The target is a bacterial DSBA-like thioredoxin domain-containing protein.

Target sequence: MLRVVVYGDFNCPYSCLASSRVDVLLNAGSAQVEWRAVEHDLTIPATGQAVSGDLEVTLDREITEIRSLLRPGERFPIRRPPLRPNTRSAILAFAAAAPEHSDELRRALFAALWFDGRDTGARTVLDELGAPVTDHDPAGVAGAWRDAWLGLERVLVPMLVLPDGYVSRGLGALARLADLADLAPPSRDPA

Starting binder sequence: SEELEEKMKELFERLGEEFTPEMREELRKIEESDILREQFGYNDDFSESFLQDIFFYLKYLFGR

In silico complex, binder last:
Amino acid sequence: MLRVVVYGDFNCPYSCLASSRVDVLLNAGSAQVEWRAVEHDLTIPATGQAVSGDLEVTLDREITEIRSLLRPGERFPIRRPPLRPNTRSAILAFAAAAPEHSDELRRALFAALWFDGRDTGARTVLDELGAPVTDHDPAGVAGAWRDAWLGLERVLVPMLVLPDGYVSRGLGALARLADLADLAPPSRDPA
Amino acid sequence: SEELEEKMKELFERLGEEFTPEMREELRKIEESDILREQFGYNDDFSESFLQDIFFYLKYLFGR
């Protein structure tokens, strides 16, 4: 059985697409996926960033690009959220989650932001998702994920690590996940 | 750029794969989009890992 590692951040729409494709892969029963949550932008205030001005433009362009990269039959109906959250608390909660609940929590955290527009940096939102809210990393799990991620060449999110140690990044990682999940190739013909 | 296109052509040839007109057009789109450039970690030194990320993306985008 194929065993892969994916690095992603809950406020990254490309990581959200990676998460969706990971779910297809897991549902097929063809792979084991270890999701490692990382905070890719340390400059976001604890209260998040309101989505306006340049950030609004950037997010609209990213969402438009993501929609153009969807495969035939792939459903990924994300919306631009009103706020870009600080993901530190969500990452700590995810790192503390019991292994049998980690996939469910990953889906919930991405959906809360990208489908429902909720601030996943807020304790009240994390509580409502059933996340094990914590303000530290006593087992060092999130720290270990970050150290491993920063040790890779040309770090960004998402990143995919294959069993042979090969690392794919960004759109390359998303393409490789589509292949592993056996998604139909994209159509370049008009509708 | 002409430099990136030539390096990609060399990589495809080295791996025994065809670098098609569709792939050339997509490479141009990558170079022209700030967002796409960021998602490959684009830099002007065109490292082997960078070129291989684009190769794999193009292969699966137009894949067989």

All structures and outcomes here were computed, and none has been tested by experiment.

The first trial, N43D/D45E/R64K, gave a large predicted gain over the starting binder. These loop positions had made no steady contact with the target. Afterwards D43 grazed target R154, K64 grazed target R188, and E45 remained free. Two hydrogen bonds appeared elsewhere, from the binder's G41 backbone to target R154 and from binder D53 to the target's R169 backbone. An acid near R154 plausibly helped, though no replacement was tested alone. This variant became the parent sequence.

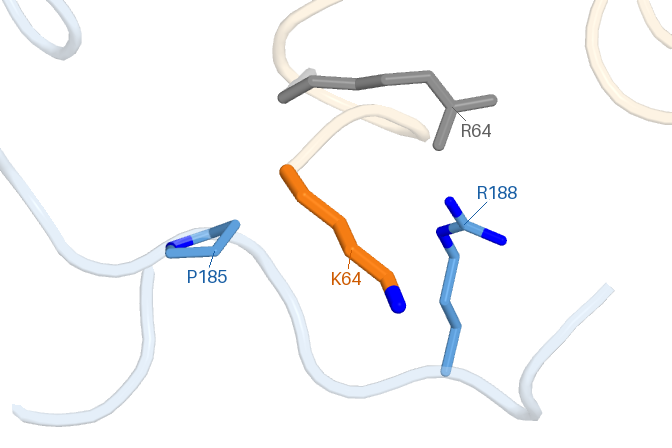
R64K beside target P185 and R188, with the old side chain gray, the new one orange and target residues blue. Only one of the repeated predictions is pictured each time, with dashes for its possible hydrogen bonds; the text follows the consensus of the predictions, so the two can differ.

I35M/F50R/F56H/F62W was predicted to weaken binding greatly. The variant could not be placed reliably on the target, so only the old contacts offer clues. In the binder's fourth helix, F50 had rested against target R154, and F56 against target A175 and R176. Arginine at 50 may have repelled R154, while histidine at 56 offered less nonpolar surface.

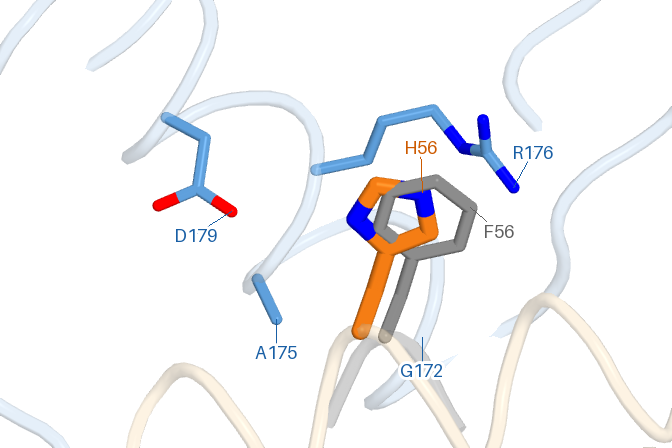
F56H with target G172, A175, R176 and D179.

With S47Q/F50D/F56Q/F62Y, predicted binding was again much weaker, and the binding geometry was uncertain. The same two phenylalanines had become polar. Since both charges at binder position 50 accompanied a loss, the missing rings, which can lie flat against arginines, seem a likelier common cause than repulsion.

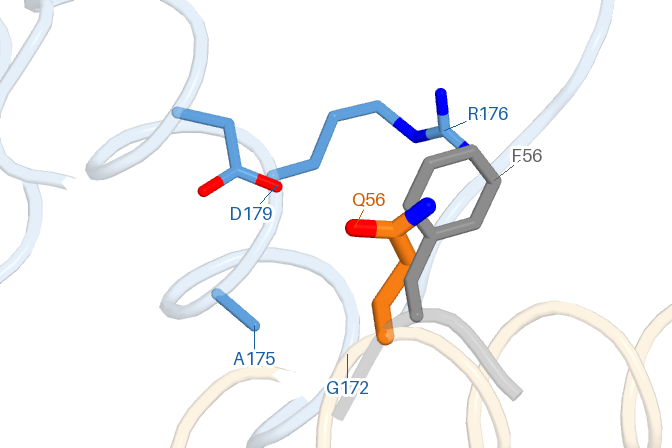
F56Q with target G172, A175, R176 and D179.

I35L/D53F/Y60G was expected to reduce affinity sharply, and no dependable complex emerged. Binder D53, in the fourth helix, had formed salt bridges with target R154 and R169 and a hydrogen bond to the R169 backbone. Phenylalanine can supply neither. Glycine also removed the binder's Y60 ring from target R71, A178 and D179, and may have loosened the helix.

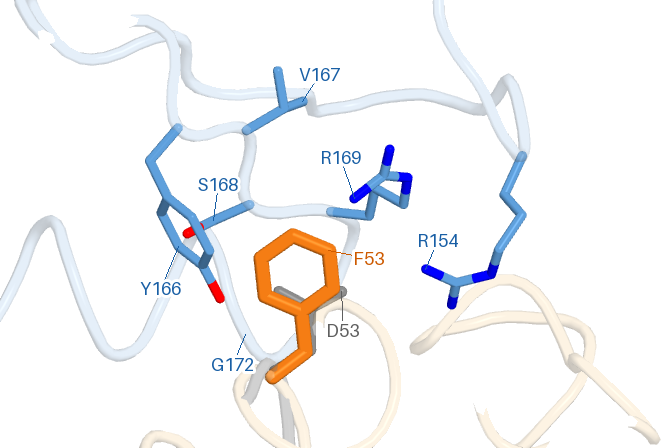
D53F, overlaid on the parent's pose, with target R154, S168 and R169.

The next trial, E26K/S47D/Y60N, was predicted to strengthen binding. In the loop before the fourth helix, S47 had only brushed target R154, whereas D47 formed a salt bridge with it, despite the nearby target acid E153. N60 traded the tyrosine's broad contact for hydrogen bonds to target R71 and the L69 backbone, while touching A175. Position 26 stayed off the interface. The new polar pairings probably outweighed the contacts that binder D34 and I35 lost around target R61, and all three replacements entered the parent sequence.

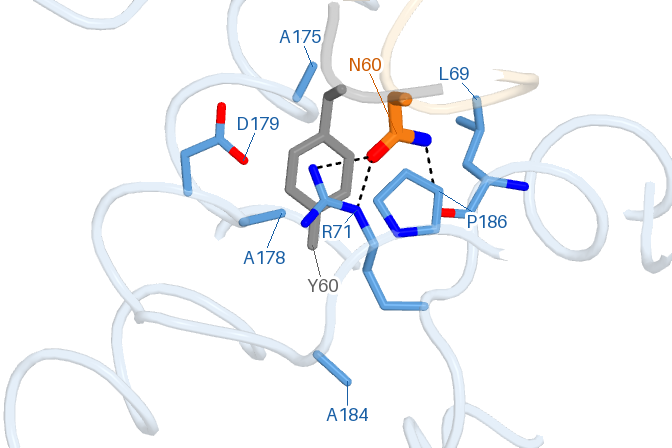
Y60N with target L69, R71, A175, A178 and D179.

A large predicted loss followed Q39T/Q52W/F56V/Y57L, with no trustworthy pose to inspect. Binder Q39, in the third helix, had lain against target Y14 and L171, and binder Y57 against target L69 and L171. Shorter side chains there and at 56 may have left gaps, while tryptophan was unlikely to reproduce binder Q52's hydrogen bond to target Y166.

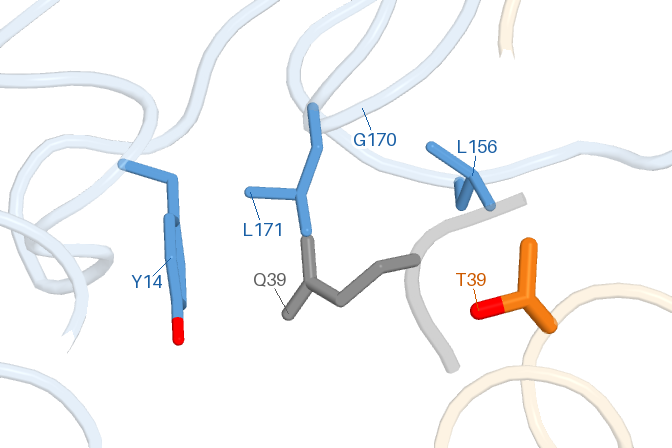
Q39T, overlaid on the parent's pose, with target Y14, L156, G170 and L171.

F40G/D47N/F56W was also predicted to weaken binding greatly, leaving the binder's position unresolved. Glycine removed the third-helix ring that touched target L171, and asparagine removed the charge paired with target R154. Either could have been costly, so this says little about whether tryptophan fits against target R176.

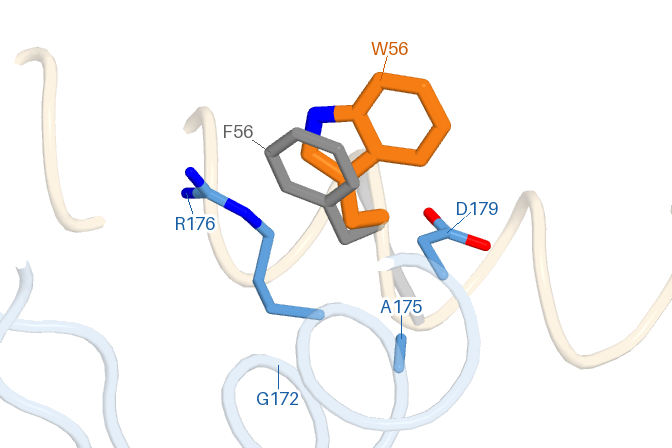
F56W, overlaid on the parent's pose, with target G172, A175, R176 and D179.

For Q52D/L61F/G63L, predicted binding was weaker. Yet D52 kept the hydrogen bond to target Y166, F61 at the end of the fourth helix made firmer contact with target L69, and L63 in the tail skimmed target P186 and R188. These contacts do not explain the loss.

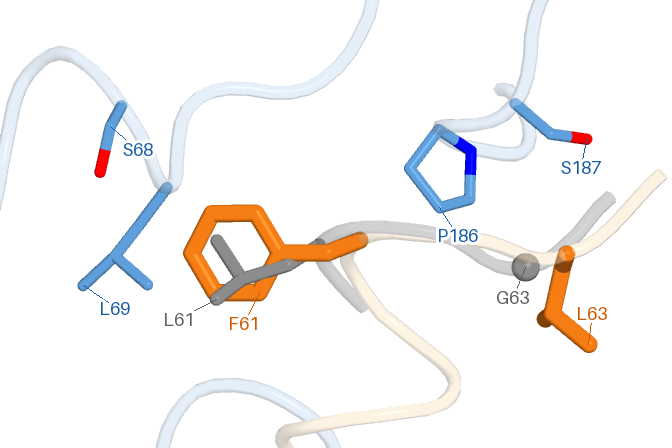
L61F and G63L with target S68, L69, P186 and S187.

E38P/S49N/N60K brought a large predicted loss and no reliable placement. Proline probably distorted the binder's third helix, since it lacks the backbone NH that a helix uses for hydrogen bonding. The other replacements altered binder S49, which had hydrogen-bonded to target R154, and put a positive charge where binder N60 had bonded to target R71, itself positive.

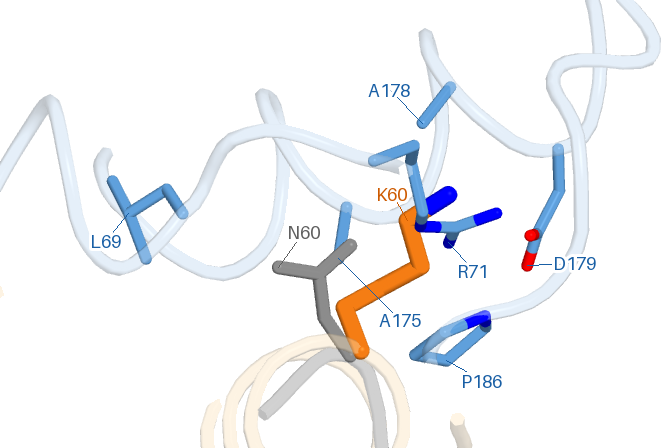
N60K, overlaid on the parent's pose, with target L69, R71 and A175.

Q39L/G41D/Y57I/L61Q was expected to reduce affinity greatly, and its pose was too uncertain to read. Binder Q39 and Y57, both neighbours of target L171, had again been replaced, so nonpolar character alone may not suffice there. Aspartate could also have crowded the loop where binder G41 passed target R154 and L156.

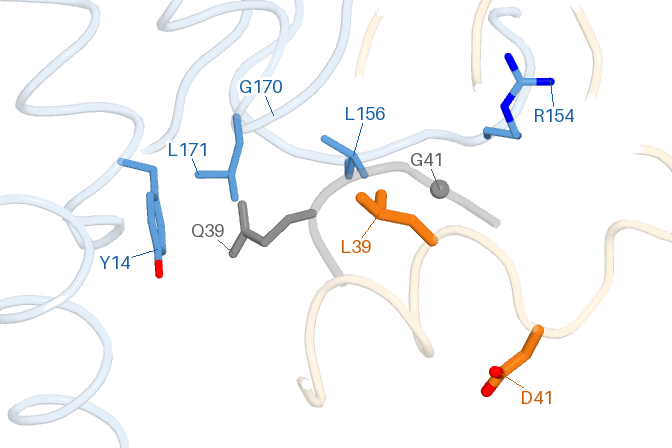
Q39L and G41D, overlaid on the parent's pose, with target Y14, R154, L156 and L171.

I35E/Q39Y/L61Y was predicted to weaken binding. Y39 preserved the contacts with target Y14 and L171, including the backbone hydrogen bond to L171, and added a hydrogen bond to target E62. Y61 made only light contact. E35, however, lost the isoleucine's slight contact with target E65 and L171, and binder E38 now lay near target E62. Negative charge facing this acidic target helix may have outweighed the new bonding.

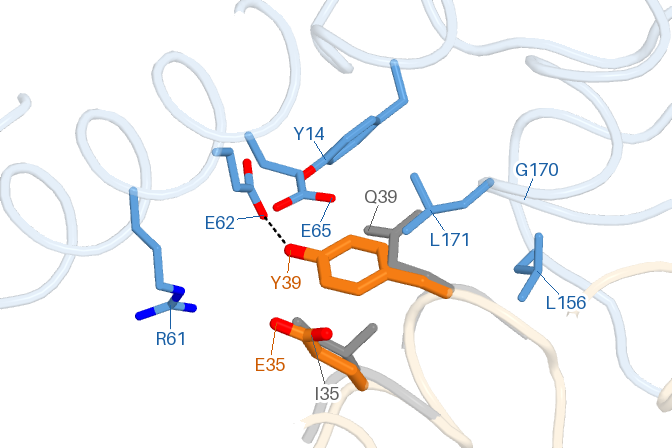
Q39Y and I35E with target Y14, E62, E65 and L171.

Predicted binding was far weaker with D47F/D53W/F56A, which yielded no credible complex. The binder lost D47's salt bridge to target R154 and F56's ring against target R176. D53 had fitted against target S168, R169 and G172, hydrogen-bonding to the first two. As with the earlier phenylalanine, a bulky ring probably suited this polar site poorly.

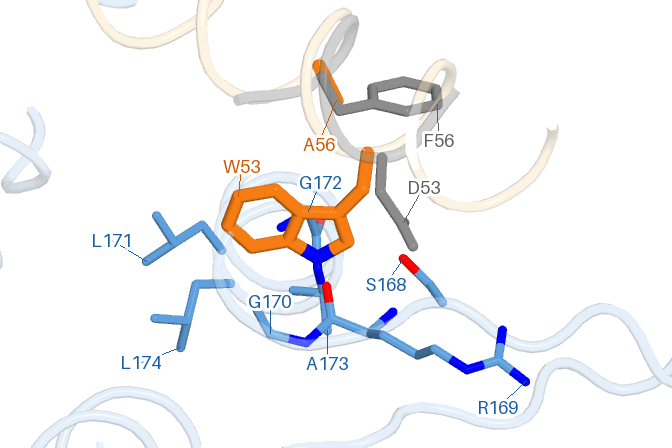
D53W and F56A, overlaid on the parent's pose, with target S168, R169, L171 and G172.

K9E/I35F/D44G/F46L was expected to enhance affinity. Where I35 in the third helix had only grazed target E65 and L171, F35 settled against both, and binder Q39 gained a hydrogen bond to target Y14. Positions 9, 44 and 46 made no steady target contact before or after. Better coverage of L171 is the most visible explanation, although the other replacements could have affected the binder's fold. All four were carried into the parent sequence.

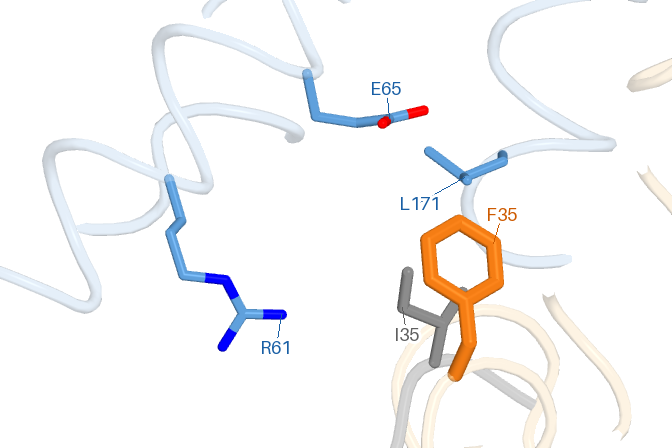
I35F with target R61, E65 and L171.

D43N/S49D/N60Y produced a predicted loss. The restored Y60 spread across target R21, L69, R71, A175 and A178 and made several hydrogen bonds, so more contact did not guarantee a better design. N43 still touched target R154 but lacked the complementary charge, and D49 exchanged serine's hydrogen bond to R154 for one to the target's V167 backbone. Binder Q39 also lost its bond to target Y14. A poorer hold on R154 may have contributed.

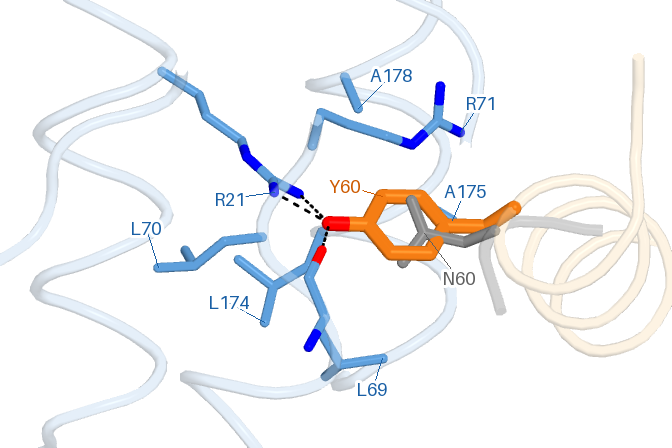
N60Y with target R21, L69, R71, A175 and A178.

Y57L/G63D/K64Y was predicted to weaken binding severely, with no well-defined pose. The two tail positions had been peripheral, and K64 had even faced a like charge in target R188. Suspicion therefore falls on binder Y57, whose ring had spanned target L69 and L171, a reach that leucine may lack.

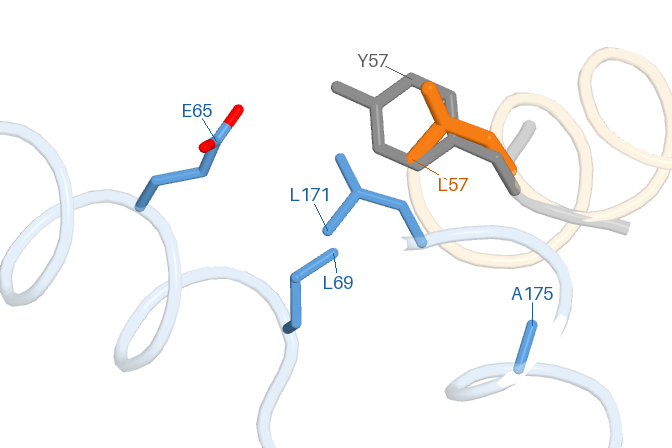
Y57L with target E65, L69, L171 and A175.

With D43E/D47S/Y57W, the predicted loss was large. E43 stayed against target R154, but S47 gave up the salt bridge to it, and W57 touched target L171 without retaining L69. Serine at 47 had been tolerated in earlier parents, which suggests that the shape of the side chain at 57 also mattered.

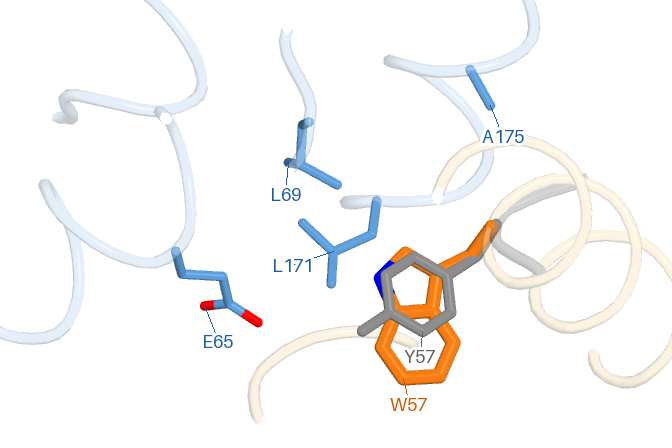
Y57W with target E65, L69, L171 and A175.

The best design was thus the parent sequence established by K9E/I35F/D44G/F46L, which also carried N43D/D45E/R64K and E26K/S47D/Y60N. Its interface was modelled with confidence, and its predicted binding was far stronger than that of the starting binder.

Final binder sequence: SEELEEKMEELFERLGEEFTPEMREKLRKIEESDFLREQFGYDGELDESFLQDIFFYLKNLFGK

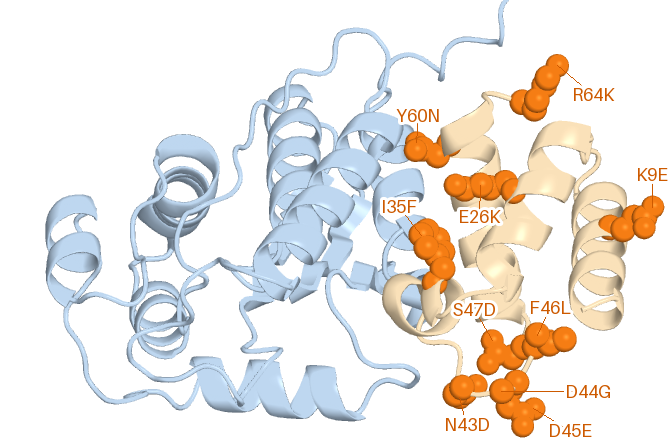
The final complex, with the target pale blue, the binder pale orange and side chains that differ from the start shown as orange spheres.

Because replacements always came in groups, preferences at single positions remain inferences. The predictions favor covering target L171 with binder F35, Q39, F40 and Y57, the tyrosine also reaching target L69. Around target R154 they favor acids at binder positions 43 and 47 and a small hydrogen-bonding serine at 49. They also favor aspartate at 53 against target S168 and R169, phenylalanine at 56 against target R176, and a compact, neutral asparagine at 60 bonding to target R71. The changes to avoid are those that accompanied predicted losses: replacing binder F40, F50, F56 or Y57, putting a ring at 53, removing the acids near target R154, placing an acid at 35 opposite target E65 or lysine at 60 opposite target R71, and introducing proline or glycine into the contacting helices.